Side chains at the interface between a nanobody and Csa5

The target is Csa5, a type I-A CRISPR-associated protein from Infirmifilum, possibly represented here by a single domain. The site is a mostly helical surface bordered by a loop and a short stretch of strand.

Target sequence: MEEFESIVRVLRFFAATRNYSFLDRIGNALNPETVEVALRDALRTFSSIYDASPADEKGLKYYEYEEGRRIRLPAKPSEGEVAAFLRAVWQDVGVARRVAIMAMSVPAREER

Starting nanobody (VHH, 112 residues): EVQLVESGGGLVQAGGSLRLSCVASGITNKNGLRAWYRQPPGNERDWVATILGSFTDYADSVKGRFTVSRDNAKNTLYLQMNSLEPEDTATYYCWDFYHEIWGQGTLVTVSS

Predicted structure:
């Protein structure tokens, strides 16, 4: 899937860390305004986690969600990609549901 | 049972200060991500500030005026609000990322 890939990766991060409320809010939204609020909350939360995390010697960032278990943080979505996603959602709110389902369907294991 | 309870809201004149508290009970992740949001009357809920461990971040509209902090011994999150403006009038909510719970809110009214 090439459309909105960075947004899908952030939603996968939330799925992998068992924080499902953003996915539920985005995927079950009945109107674009609800998607926009939920996405902004999700991206704000992700940005805080990303900015709080130190980079390792290779420049990679991780979030430890359980003792001894961590997940590699994806890159932050660009402002342009976020705007493009929201424009698509305003034309068809079903886009948000499809992206949320995609994020929950195949968790990406980016580290061991 | 996990609960968040906000307090410290009230009526204050523009230019004044308030300190909000959010007492958490049943929380097991003391250094986890917590945030303050606010909902102005008749408007959408807006992000205000985030704390994760020692990392803090703020919405542009409050940066330099508001300070988020945490007392882990009391399991309490604080929001120090200085140089208050009428636009800061809102119900302020505490949020815990890990447990995905909100407090019931505390009303701040800033008069001109």
């Amino acid at each position: 899937m090439e459309e909105f890939e960075s947004i899908v990766r952030v939603l996968r991060f939330f799925a992998a860390t068992r924080n499902y409320s953003f996915l539920d809010r985005i995927g079950n939204a009945l109107n674009p305004e609800t998607v926009e609020v939920a996405l902004r909350d999700a991206l704000r939360t992700f940005s805080s986690i990303y900015d709080a995390s130190p980079a390792d010697e290779k420049g990679l960032k991780y979030y430890e969600y359980e003792e001894g278990r961590r997940i590699r943080l994806p890159a932050k979505p660009s402002e342009g990609e976020v705007a493009a996603f929201l424009r698509a959602v305003w034309q068809d709110v079903g886009v948000a549901r499809r992206v949320a389902i995609m994020a929950m369907s195949v968790p990406a294991r980016e580290e061991r | 049972e996990v609960q968040l309870v906000e307090s410290g809201g009230g009526l204050v004149q523009a230019g004044g200060s308030l300190r909000l508290s959010c007492v958490a009970s049943g929380i097991t992740n003391k250094n986890g991500l917590r945030a303050w949001y606010r909902q102005p009357p008749g408007n959408e809920r807006d992000w205000v500030a985030t704390i994760l461990g020692s990392f803090t971040d703020y919405a542009d509209s409050v940066k330099g005026r508001f300070t988020v902090s945490r007392d882990n011994a009391k399991n309490t999150l604080y929001l120090q609000m200085n140089s208050l403006e009428p636009e800061d009038t809102a119900t302020y909510y505490c949020w815990d990322f890990y447990h995905e719970i909100w407090g019931q809110g505390t009303l701040v009214t800033v008069s001109s």

Numbering runs sequentially along each chain and follows no antibody scheme. All structures and effects here are model predictions, with no experimental testing. Substitutions are always in the nanobody, and each design is built on and compared with the current lead, initially the starting sequence.

The first design is T50->N in CDR2, where the threonine rests against target S48. This is predicted to be advantageous. The asparagine keeps that contact and adds a hydrogen bond to S48, while nanobody Y98 picks up target Y65. The amide probably reaches the serine hydroxyl better than threonine can. N50 becomes part of the current lead.

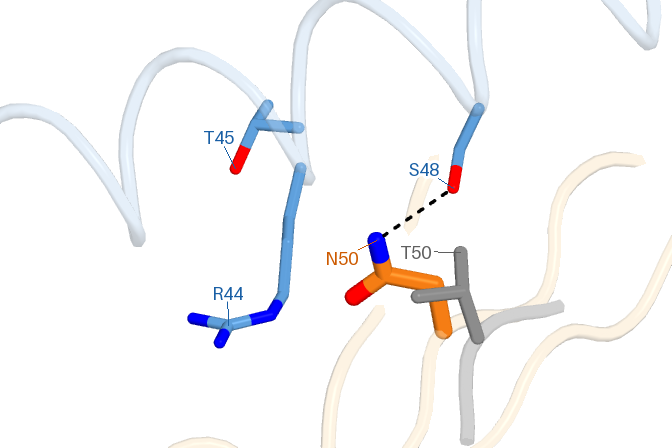
T50->N beside target R44, T45 and S48, with the old side chain in gray, the new one in orange and target residues in blue. Dashes in these pictures mark polar contacts in a single prediction; the text counts only contacts that most of the models share.

F55->M in CDR2 comes together with Y98->W in CDR3. F55 lies against target S48, D51 and A52, while Y98 touches target Y65 and E66 and hydrogen bonds to E66. The pair is predicted to be very damaging. No reliable binding arrangement emerges. Methionine gives up a flat ring and tryptophan gives up a hydroxyl, but their effects cannot be separated.

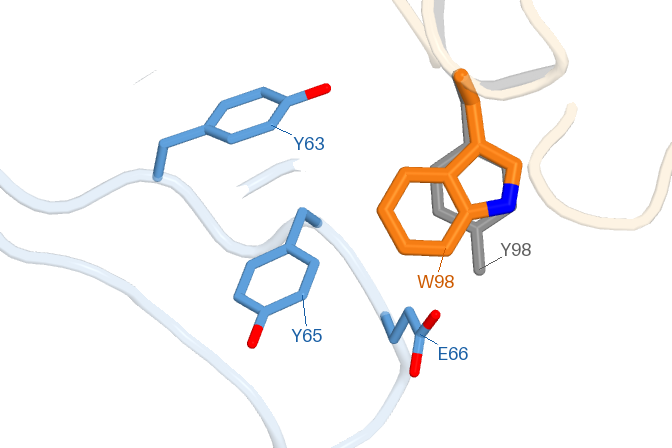
Y98->W overlaid on the earlier pose, with target Y63, Y65 and E66.

Y98->L changes only the tyrosine that meets target Y65 and E66. The prediction is that this is highly damaging, and the complex has no dependable pose. Leucine cannot hydrogen bond through its side chain, and a purely greasy group may be a poor neighbor for the glutamate.

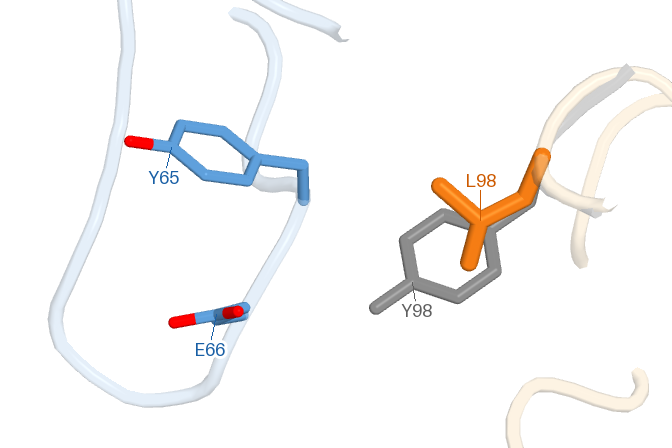
Y98->L with target Y65 and E66.

Another design combines L52->K in CDR2 with F97->I in CDR3. L52 touches target I49 and A52, and F97 sits among target F13, F14, N19, T45, I49 and Y63. Together they are predicted to be severely damaging, leaving the nanobody's placement uncertain. A charge against nonpolar residues could be responsible, as could a smaller side chain in an aromatic pocket.

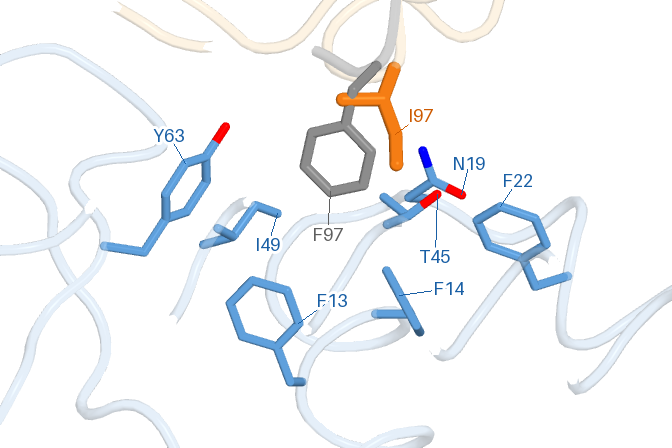
F97->I overlaid on the earlier pose, among target F13, F14, N19, F22, T45, I49 and Y63.

Y98->K and E100->D both alter CDR3. The tyrosine contacts target Y65 and E66, while the glutamate touches target N19 and hydrogen bonds to the backbone of Y20 and S21 and to the S21 side chain. This combination is predicted to be advantageous. D100 keeps the same contacts, K98 only grazes target T17 and Y65, and nanobody framework residue Y37 now meets target D41. The shorter acid may hold those backbone groups with less flexibility, and lysine may suit an exposed edge, but neither can be credited alone. Both enter the current lead.

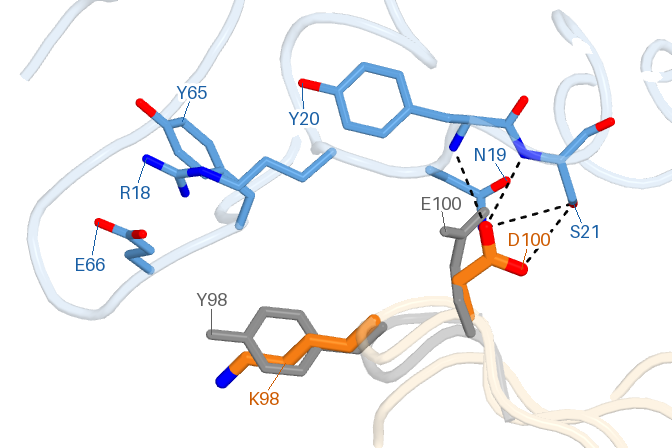
E100->D and Y98->K with target R18, N19, Y20, S21, Y65 and E66.

L52->H is paired with F97->W. The leucine lies on target I49 and A52, and the phenylalanine occupies its pocket, with its backbone now hydrogen bonded to target N19. The result is predicted to be strongly damaging. The model finds no convincing complex, possibly because one or both new rings fit poorly.

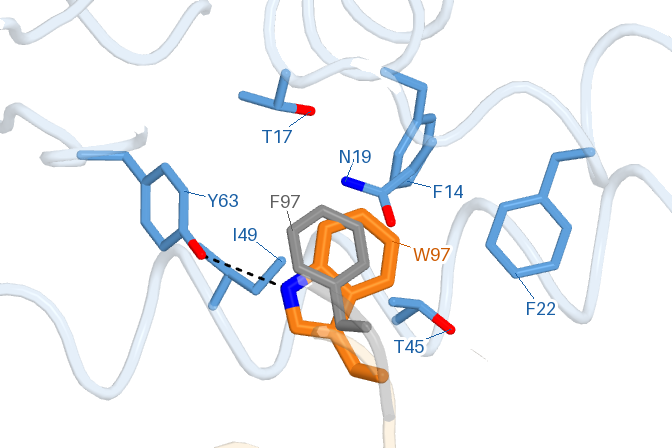
F97->W with target F14, T17, N19, F22, T45, I49 and Y63.

F55->L replaces the ring that covers target S48, D51 and A52. It is predicted to be very damaging. Leucine reaches only A52, and nanobody N50 stops packing against target S48. A new hydrogen bond from nanobody E44 to target T34 does not compensate. Hydrophobicity alone seems insufficient here, and a broad, flat face is probably needed to span this part of the helix.

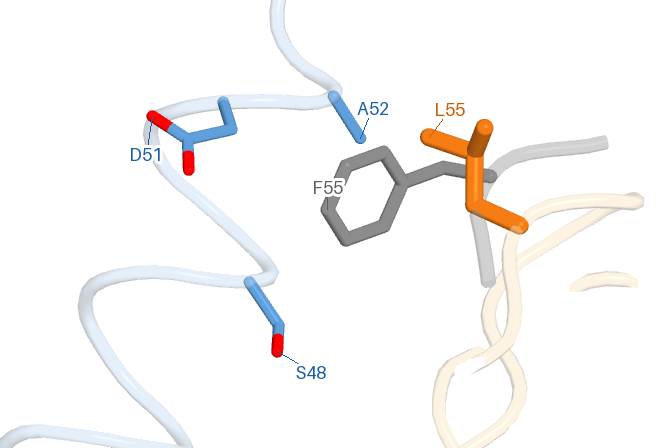
F55->L with target S48, D51 and A52.

F55->V changes the same ring, this time alongside A59->Y, a CDR2 position with no stable contact to Csa5. Here the predicted effect is heavily damaging. Neither new residue holds on to the target, and the same changes at nanobody N50 and E44 recur. The leucine result makes the missing ring the likelier cause, although Y59 is not tested separately.

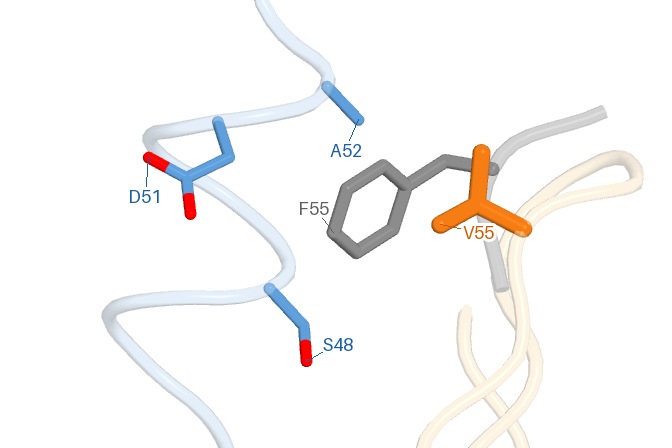
F55->V with target S48, D51 and A52.

F97->Q puts an amide in place of the ring surrounded by target F13, F14, N19, T45, I49 and Y63. This is predicted to be highly damaging, with no trustworthy pose. Glutamine is polar and flexible, and presumably cannot replace the ring's packing against nonpolar pocket walls.

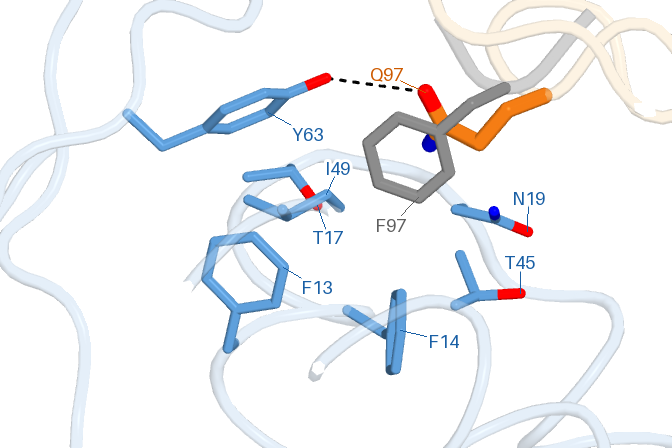
F97->Q among target F13, F14, T17, N19, T45, I49 and Y63.

L52->V shortens the side chain that touches target I49 and A52. The substitution is predicted to be advantageous. Valine keeps target A52 and trades I49 for S48, so it shifts its contacts without adding any. A compact nonpolar group may let CDR2 settle more comfortably against the helix. V52 is carried into the current lead.

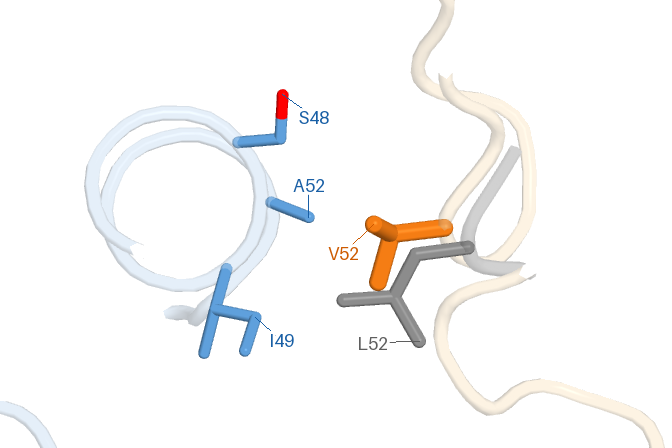
L52->V with target S48, I49 and A52.

V52->W enlarges that same side chain, now resting on target S48 and A52. Tryptophan is predicted to be severely damaging, and no credible complex forms in the model. Together with valine's advantage over leucine, this suggests there is little room here.

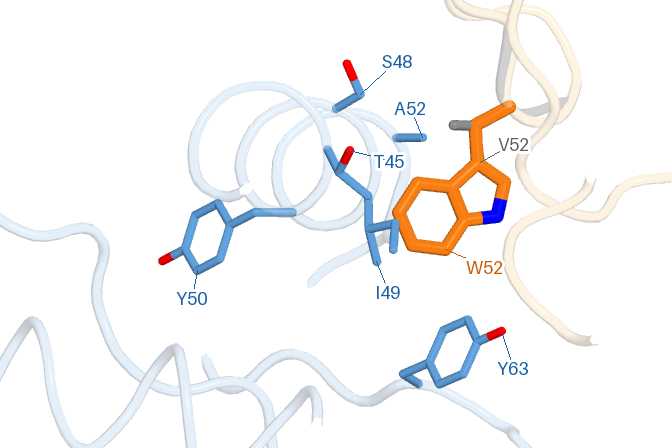
V52->W overlaid on the earlier pose, with target T45, S48, I49, Y50, A52 and Y63.

F97->Q returns on the V52 background, where the phenylalanine has the same pocket contacts as before. It is again predicted to be very damaging, though this time there is a pose to inspect. Glutamine keeps its contact and backbone hydrogen bond with target N19 and gains a hydrogen bond to Y63, but loses F13, F14, T45 and I49. Elsewhere, nanobody L33 bonds through its backbone to target Y63, and nanobody V52 and K98 touch target I49 and Y65, respectively. These additions apparently cannot repay the lost nonpolar packing.

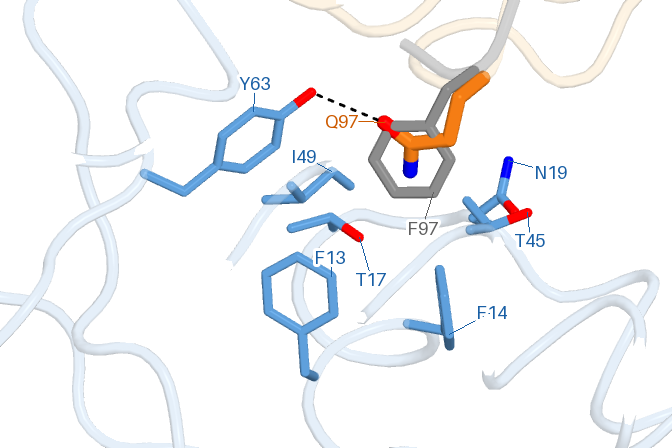
F97->Q with target F13, F14, T17, N19, T45, I49 and Y63.

F55->W exchanges one aromatic for another over target S48, D51 and A52. It is predicted to be tolerated, doing about as well as the current lead. Tryptophan covers the same residues, supporting the idea that a flat ring is what matters. Nanobody N50 does lose a hydrogen bond that it makes to the backbone of target R44 in the current lead. F55 stays.

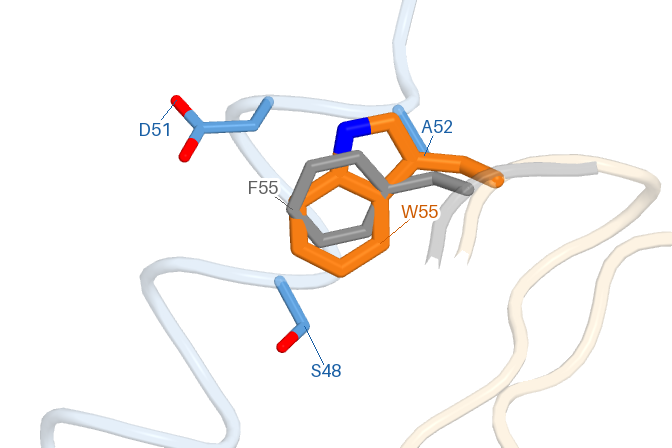
F55->W with target S48, D51 and A52.

F97->W, now alone, puts a larger ring in the pocket formed by target F13, F14, N19, T45, I49 and Y63. The model predicts it to be strongly damaging. Tryptophan retains all those contacts and adds target T17, while nanobody D100 loses its packing on target N19. The contacts do not explain so large a drop, though crowding is a possibility.

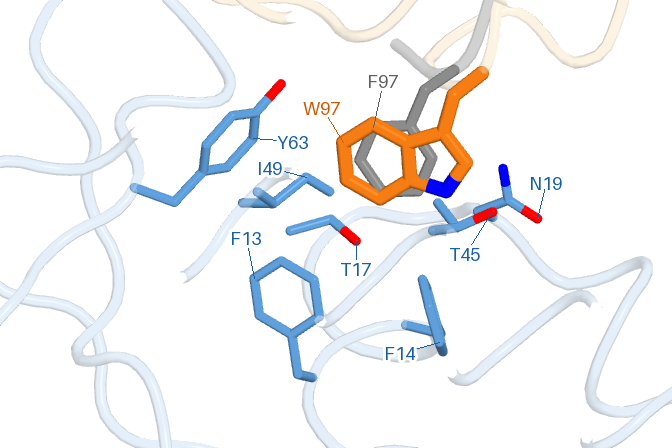
F97->W among target F13, F14, T17, N19, T45, I49 and Y63.

L33->R changes a CDR1 leucine that sits against target T45 and I49. Arginine is predicted to be highly damaging and leaves the binding geometry unresolved. A long, charged side chain is probably hard to bury against this largely nonpolar patch.

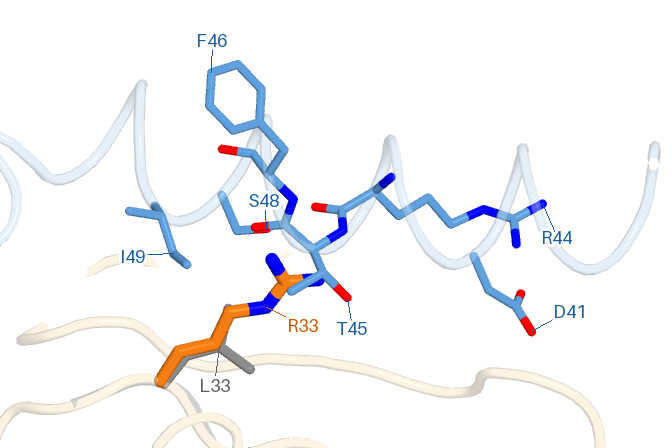
L33->R overlaid on the earlier pose, with target D41, R44, T45, F46, S48 and I49.

N50->T restores the original threonine, together with W95->M in CDR3. N50 packs against target S48 and hydrogen bonds to both it and the R44 backbone, while W95 lies on target F22 and T45. This design is predicted to be very damaging, and its pose is unreliable. Threonine was already the less favorable choice, but the starting design docked with it, so losing the tryptophan probably contributes.

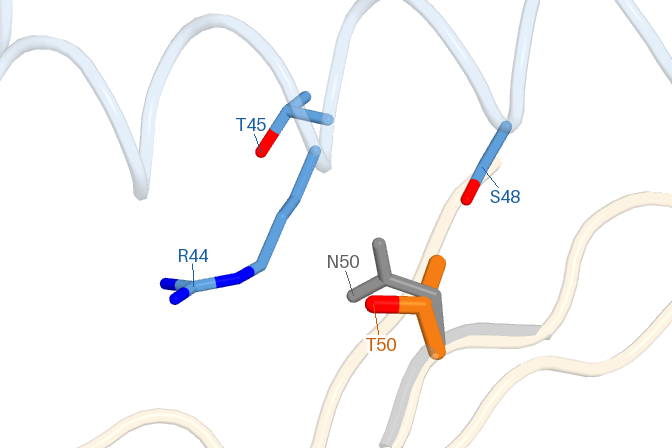
N50->T overlaid on the earlier pose, with target R44, T45 and S48.

W95->I alters just the ring that meets target F22 and T45. Its predicted effect is severely damaging, with no well-defined complex. Isoleucine is nonpolar too, but likely lacks the reach and surface to cover both residues.

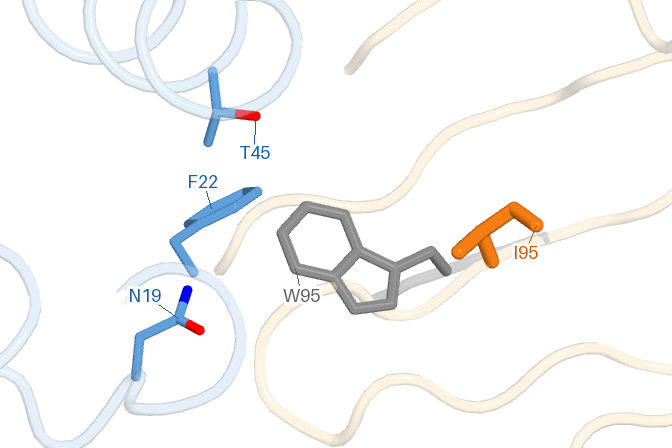
W95->I with target N19, F22 and T45.

N50->H and D100->L change two polar contacts at once. N50 hydrogen bonds to target S48 and the R44 backbone, and D100 touches target N19 and hydrogen bonds to S21. The pair is predicted to be heavily damaging, and the model cannot place the nanobody with confidence. Leucine cannot accept the serine's hydrogen bond and histidine may not match the amide's geometry, but the share of each is unknown.

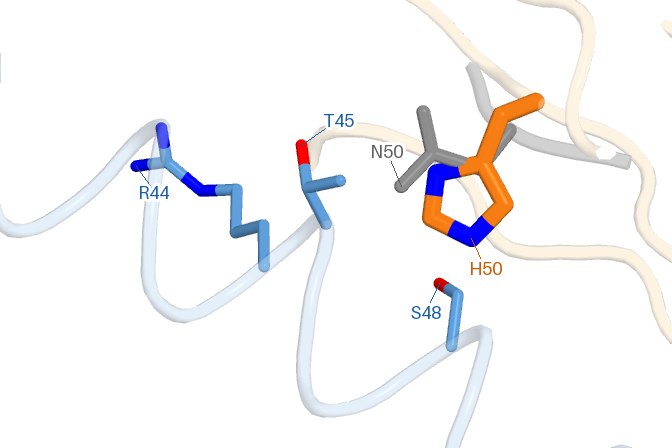
N50->H overlaid on the earlier pose, with target R44, T45 and S48.

N29->R changes a CDR1 residue that only brushes target E64. It is predicted to be tolerated, with essentially no change. Despite the nearby glutamates, arginine makes no lasting contact, probably because it remains in solvent at the rim. The current lead keeps N29.

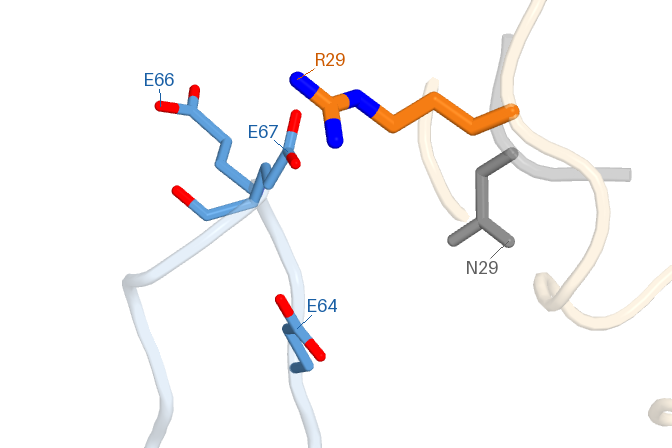
N29->R with target E64, E66 and E67.

The best design overall carries T50->N, L52->V, Y98->K and E100->D. It is predicted to be far better than the starting nanobody, with a confidently modelled interface.

Final sequence: EVQLVESGGGLVQAGGSLRLSCVASGITNKNGLRAWYRQPPGNERDWVANIVGSFTDYADSVKGRFTVSRDNAKNTLYLQMNSLEPEDTATYYCWDFKHDIWGQGTLVTVSS

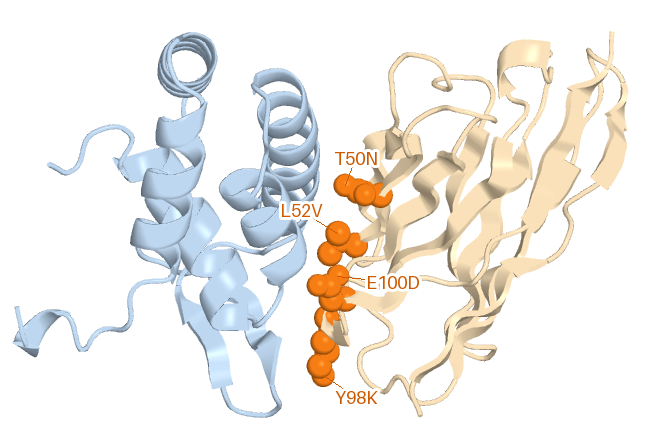
The whole final complex, with Csa5 in pale blue, the nanobody in pale orange and side chains that differ from the start as orange spheres.

For this face of Csa5, the predictions favor a nonpolar center with closely fitted aromatic rings. Nanobody position 97 is best as phenylalanine, in the pocket lined by target F13, F14, I49 and Y63. Position 95 favors tryptophan against target F22 and T45, and position 55 takes phenylalanine or tryptophan across target S48, D51 and A52. Leucine at 33 and a compact valine at 52 complete the packing on that helix, while framework Y37 and W47 rest against target D41 and R44.

Around this center, the predictions favor short polar side chains: asparagine at 50 for target S48 and the R44 backbone, and aspartate at 100 for target S21, although the aspartate's benefit is only seen together with lysine at 98. They argue against replacing the rings at 55 and 95 with aliphatic groups, putting glutamine or tryptophan at 97, adding bulk at 52, burying arginine at 33 or placing leucine at 98. An extra positive charge at position 29, on the rim, brings no predicted gain.